The target is a cytidine deaminase-like protein from Pyronemataceae.

Target sequence: MSDWPLSTHLAHLRHALTLAQSCPPTTTAFSVGAVLVSPRGSVLSTGYSRELPGNTHAEQNALTKLLPATPPAGSVLYTTMEPCSERLSGNTPCLDRILFPENRGITVVVVGVKEPSTFIAENVAERNLKDAGVEYLYVGGLEGEILEAATKGHGKKKKEEDTA

Starting minibinder: SREEVIEALIEAAQDFAVDMKYHLVLLVRAGGDGEARRYTIAAIRDVIRRHGKYFRQLLEELEKAQ

Backbone model:
């Protein structure tokens, strides 16, 4: 499922990072980028935080912009940060969107920054994706740039996280 | 502040419209696939429930705001 070379994964994550860097700064939300890639390696859709009206997430926007099409079988979703499993605003979490039947063409989710787990906490996104037969793949190397882009409006302190 | 809560309510209305429309398009695409259709209907119920809860929370904050 994730048999593409590391260099291919890093290239798509850099694309997603560029999208995150294009987000208007905010004081309260992370700026995230996402790229949806077909099984043949072409970019099907992109998204970044607040690209569409509302408090919209990168993965949400990539999937929304793809409509009425849905990901073909073998698609890979790249996201700079882990998909949210819960949202304070009541919006459908990106993890739930990825797991919709119409989006199950996504067989791999590649993340650039893994949620730091506590020694007693299990990663919800990784567990739920695995249980649904979707591969969760962490690809390191860009964490510093991703975190810098994600927090660019936050000043000296963070006020809110979008998901865990 | 009161102005900040009103802005949050405006954003919440936009969020609900976008979230609901996404699910309704998926419902159309589910067509005759009974599993996808049932799943999407359940998800729509959750959209309504979650956004409604958030709206109520914001209205409570508005009542507290100066």

Every structure here, and every reported gain, loss or lack of change, is a computational estimate rather than a measurement.

The first mutant makes two substitutions in the starting binder, our initial reference: Y22A and R50A. Y22, on helix 1, lies against target L63, T64, L67 and F100 and hydrogen-bonds to N103. R50, on helix 2, hydrogen-bonds to target G90 and T92. The mutant underperforms badly in silico, and no reliable complex emerges. Alanine can replace neither the ring's packing nor the arginine's bonds, so either loss could be responsible.

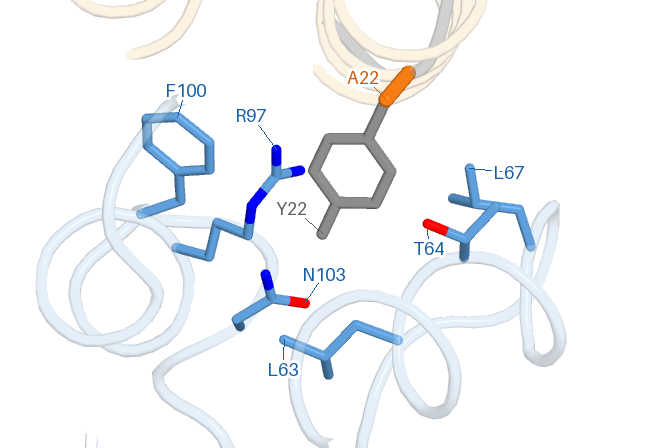
Y22A overlaid on the reference pose near target L63, L67 and F100, with the old side chain gray, the new one orange and the target blue. These views use one predicted model apiece and draw its polar contacts as dashes; the text counts only contacts that most of the models share.

Next come D19N and R50Y. On helix 1, D19 hydrogen-bonds to target T92 and forms a salt bridge with R97, while binder R50 holds the target loop at G90. The pair is predicted to be very harmful, leaving the binding mode unresolved. Both substitutions remove a charge, and asparagine cannot sustain the salt bridge, though their effects are inseparable here.

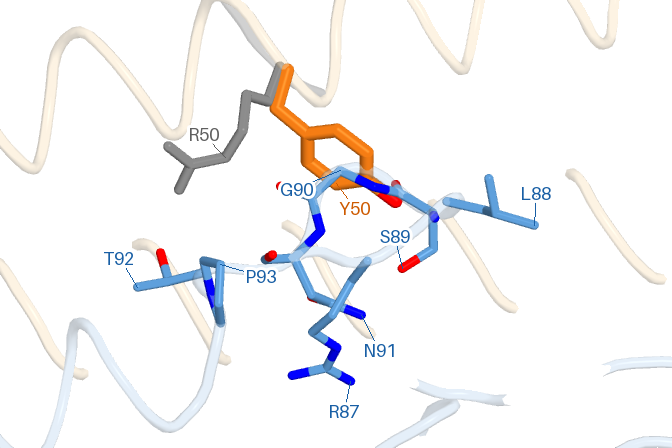
R50Y overlaid on the reference pose beside target G90, N91 and T92.

D15N is paired with Y39R. D15, on helix 1, touches target G54 and hydrogen-bonds to N55 and N91; Y39, on helix 2, rests on target F100 and P101. The modelled interaction gets stronger, making this the reference. N15 keeps the bond to the target's N55 backbone, while R39 retains target P101 and adds a salt bridge with E102. That charge pairing is a plausible source of the gain, although N15 may contribute.

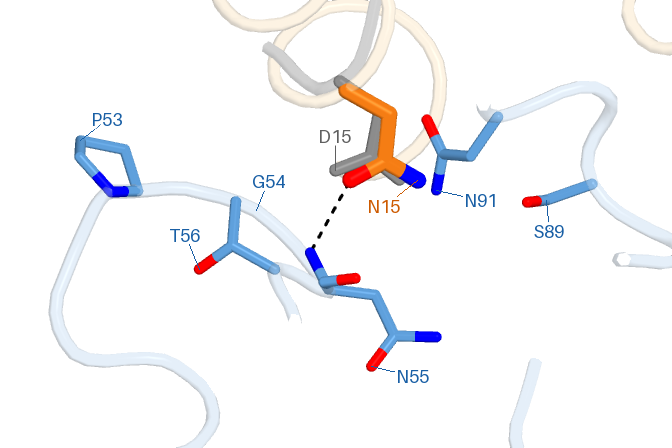
D15N beside target G54, N55 and N91.

The following mutant combines D19E and T40I. D19 bonds to target T92 and R97, whereas T40, on helix 2, only grazes target F100 and E102. It comes out ahead in the prediction and is carried forward. E19 preserves the aspartate's bonds and also reaches target N91, and I40 settles against target F100 and E102. Extra reach with the same charge may help, as may the larger nonpolar surface.

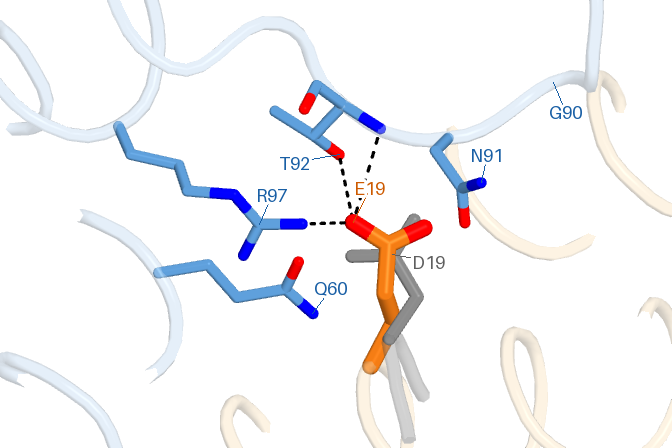
D19E among target N91, T92 and R97.

E19Q and Y54K alter the glutamate paired with target R97 and a helix 2 tyrosine resting on target S89. The calculation strongly disfavors them and finds no dependable placement for the binder. Glutamine has nearly the shape of glutamate without its charge, which points to the salt bridge, but the missing tyrosine ring could also matter.

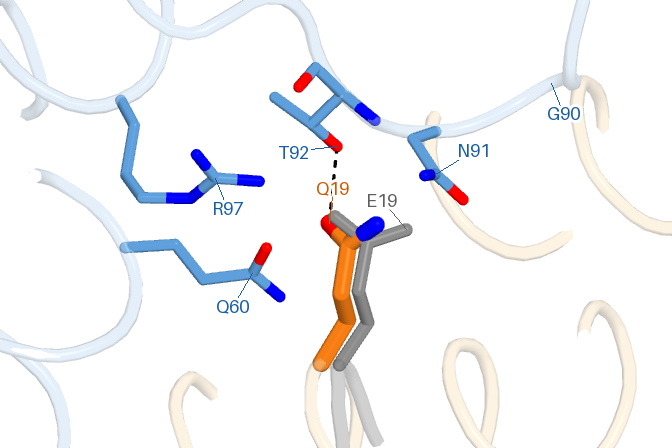
E19Q near target T92 and R97.

With N15Q and R29A, both changes fall on helix 1. N15 bonds to the target's N55 backbone, and R29 to the P68 backbone and T70 of the target. This mutant underperforms in silico. Q15 finds hydrogen bonds to target G54, Q60 and N91, but A29 merely brushes target P68. Losing the arginine's bonds may outweigh anything the glutamine offers.

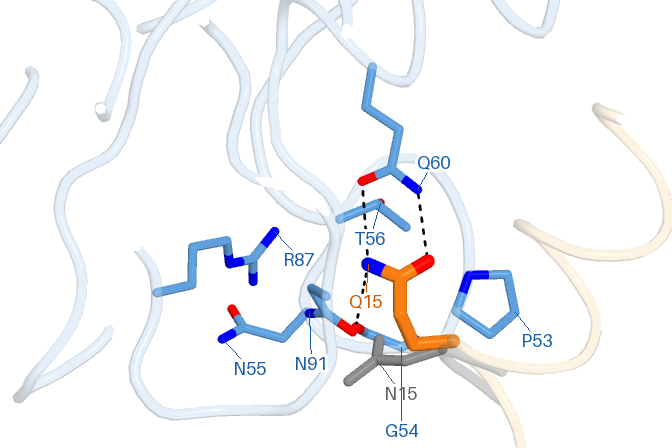
N15Q near target G54, Q60 and N91.

H23A and R39H replace a helix 1 histidine lying on target F100 and the arginine paired with target E102. The modelled interaction gets weaker. A23 makes no lasting contact, and H39 touches target P101 without the salt bridge. Histidine is shorter than arginine and usually neutral, so lost charge pairing and lost packing are both reasonable explanations.

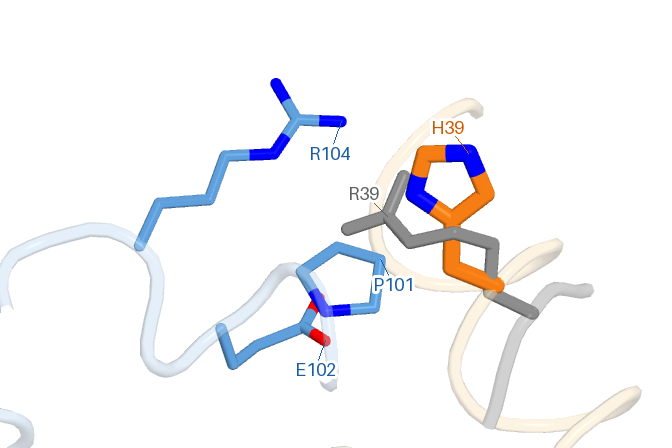
R39H beside target P101 and E102.

R39Q accompanies A43L on helix 2, where R39 meets target P101 and E102 and the small A43 sits against target F100. The mutant falls behind in the prediction. Neutral Q39 keeps only target P101. L43 still touches target F100, but binder L26 and I40 lose that ring, suggesting that crowding may compound the missing salt bridge.

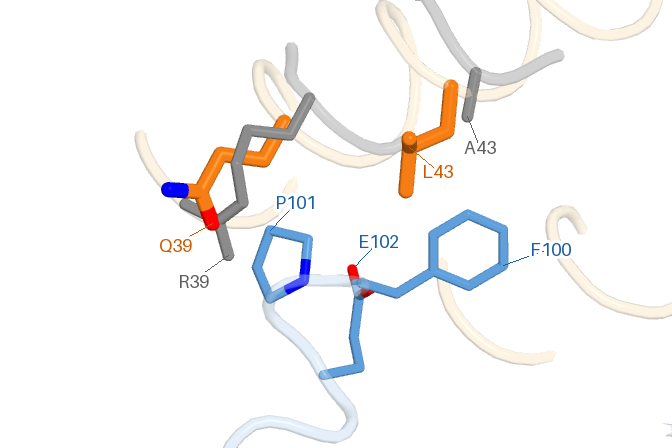
R39Q and A43L near target F100, P101 and E102.

Back on helix 1 are V18L and K21M. V18 packs against target T56, while K21 has no consistent partner. Together they outperform the reference in silico and replace it. L18 now meets target L52, and M21 meets target L67, so added hydrophobic contact probably helps, though neither substitution can be credited alone. Elsewhere, binder N15 gains a bond to target Q60, and binder R50 a salt bridge with target D96.

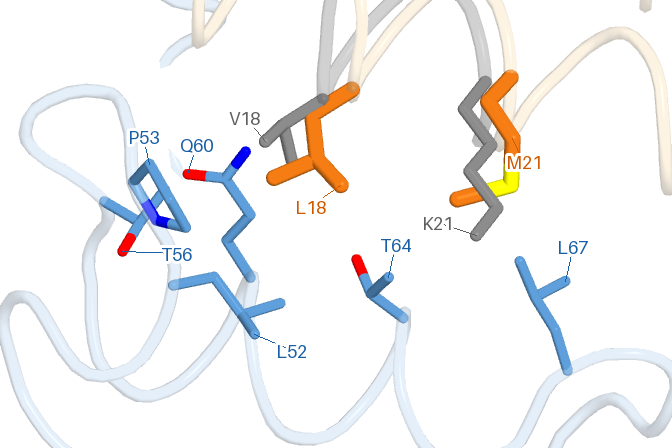
V18L and K21M near target L52, T56 and L67.

E19L and R29M change the residues bonded to target T92 and R97 and to target P68 and T70, respectively. The modelled interaction becomes much weaker, with no trustworthy pose. These nonpolar side chains cannot reproduce the bonds, which likely leaves the target's polar groups unsatisfied.

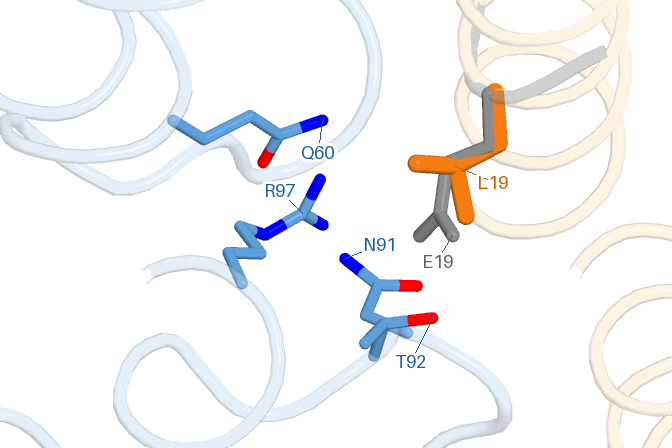
E19L overlaid on the reference pose near target T92 and R97.

In the mutant with N15R and R39I, the outgoing asparagine bonds to target Q60 and N91, and the outgoing arginine to target E102. The result is predicted to be severely harmful, and the binder finds no convincing position. Isoleucine forfeits the salt bridge, while arginine may be too bulky for the space around binder position 15.

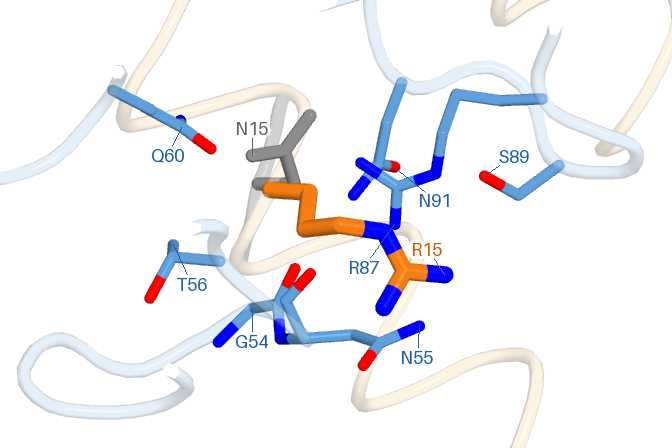
N15R overlaid on the reference pose near target G54, Q60 and N91.

R38E and Y54R both lie on helix 2. R38 has no stable target contact; Y54 covers target S89 and G90. The calculation disfavors the pair. E38 likewise touches nothing consistently, and R54 keeps only target S89, while binder R50 loses its bridge to target D96. A flat ring may suit this loop better, although an indirect effect of the charge reversal remains possible.

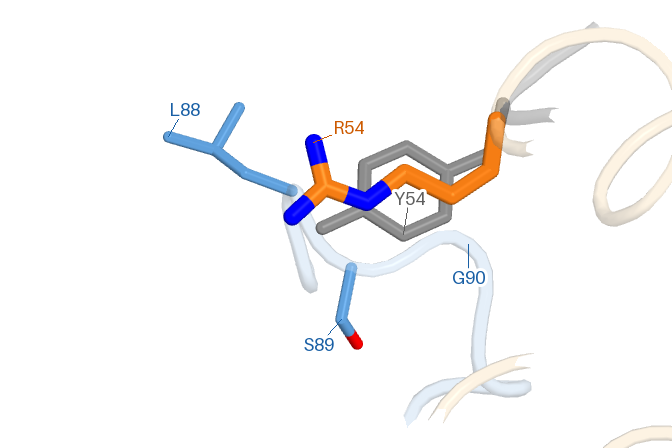
Y54R beside target L88, S89 and G90.

Also on helix 2, I40F and A43G replace residues touching target E102 and F100, respectively. The substitutions are predicted to be harmless, with no clear gain, and the reference stays. Neither new residue keeps a regular target contact, which suggests that the original contacts are dispensable. Binder Y22 picks up target F100 as binder L26 loses it, perhaps compensating.

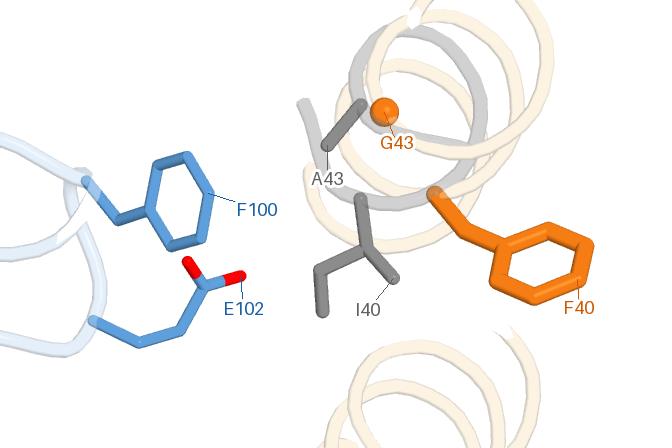
I40F and A43G near target F100 and E102.

Q14D is combined with Y54I. Q14, on helix 1, touches target P53 and bonds to the G54 backbone, while Y54 lies over target S89 and G90. This design comes out behind in the prediction. The shorter D14 keeps target P53 but loses the hydrogen bond, and I54 scarcely reaches target L88 and G90. Both replacements may simply be too short.

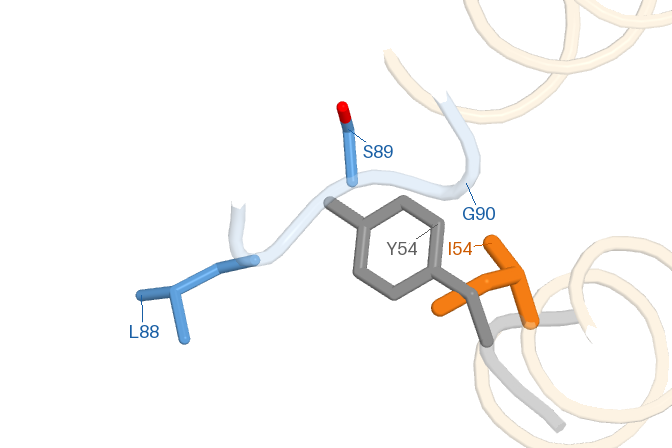
Y54I beside target L88, S89 and G90.

R29I and R50S remove the arginines bonded to target P68 and T70 and to target D96. The mutant underperforms by a wide margin in silico. I29 packs against target E102 instead, S50 keeps only target G90, and binder R39 loses its salt bridge too. The long, charged side chains probably help hold both helices in place.

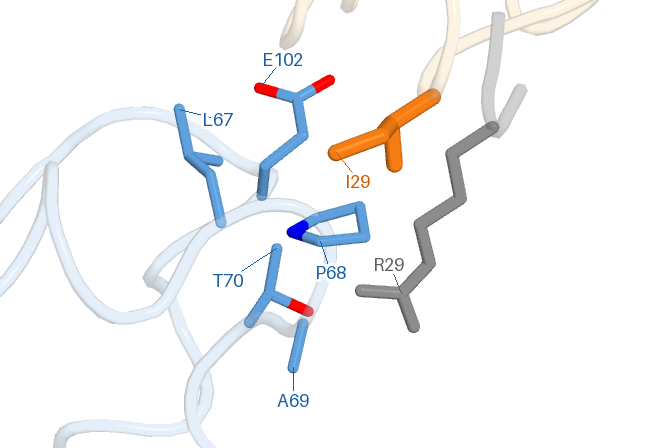
R29I near target P68, T70 and E102.

E19Y and V25F put aromatic rings on helix 1, where E19 bonds to target T92 and R97 and V25 nestles against target L67 and P68. They are heavily disfavored by the calculation, which yields no credible complex. Tyrosine gives up the negative charge, and phenylalanine may overfill the valine's site.

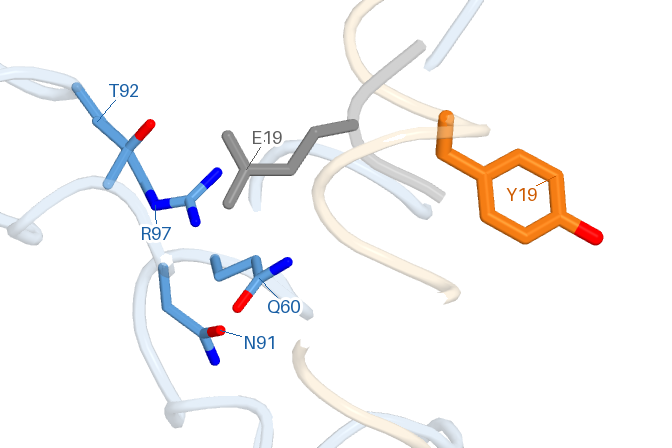
E19Y overlaid on the reference pose near target T92 and R97.

The best design overall carries D15N, V18L, D19E, K21M, Y39R and T40I. It far outperforms the starting binder in silico, with a confidently predicted interface.

Final sequence: SREEVIEALIEAAQNFALEMMYHLVLLVRAGGDGEARRRIIAAIRDVIRRHGKYFRQLLEELEKAQ

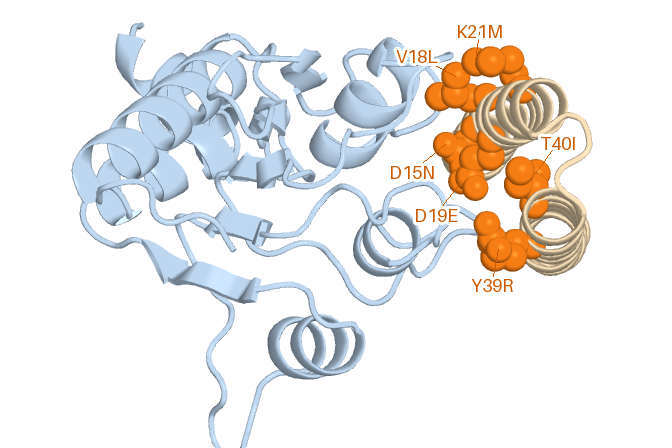
The final complex, with the target pale blue, the binder pale orange and the side chains changed from the start as orange spheres.

For this target, the predictions favor a hydrophobic patch bordered by well-matched polar groups, though paired substitutions make each position's share an inference. Binder position 19 has the clearest preference, for an acid facing target T92 and R97: every mutant with a neutral residue there lacks a reliable pose. Arginines suit binder position 29 beside target P68 and T70, position 39 opposite target E102, and position 50 near target G90 and D96.

On helix 1, the calculations favor nonpolar L18 and M21 against target L52 and L67, alongside the packing of binder Y22, H23, V25 and L26 across the target surface from L63 to F100. Amides at binder positions 14 and 15 supply hydrogen bonds around target G54, Q60 and N91, and binder Y54 covers target S89 and G90. Binder positions 40 and 43 look more forgiving. The predictions argue against removing the paired charges, trimming the rings at binder positions 22, 23 and 54, or adding much bulk at 15, 25 and 43.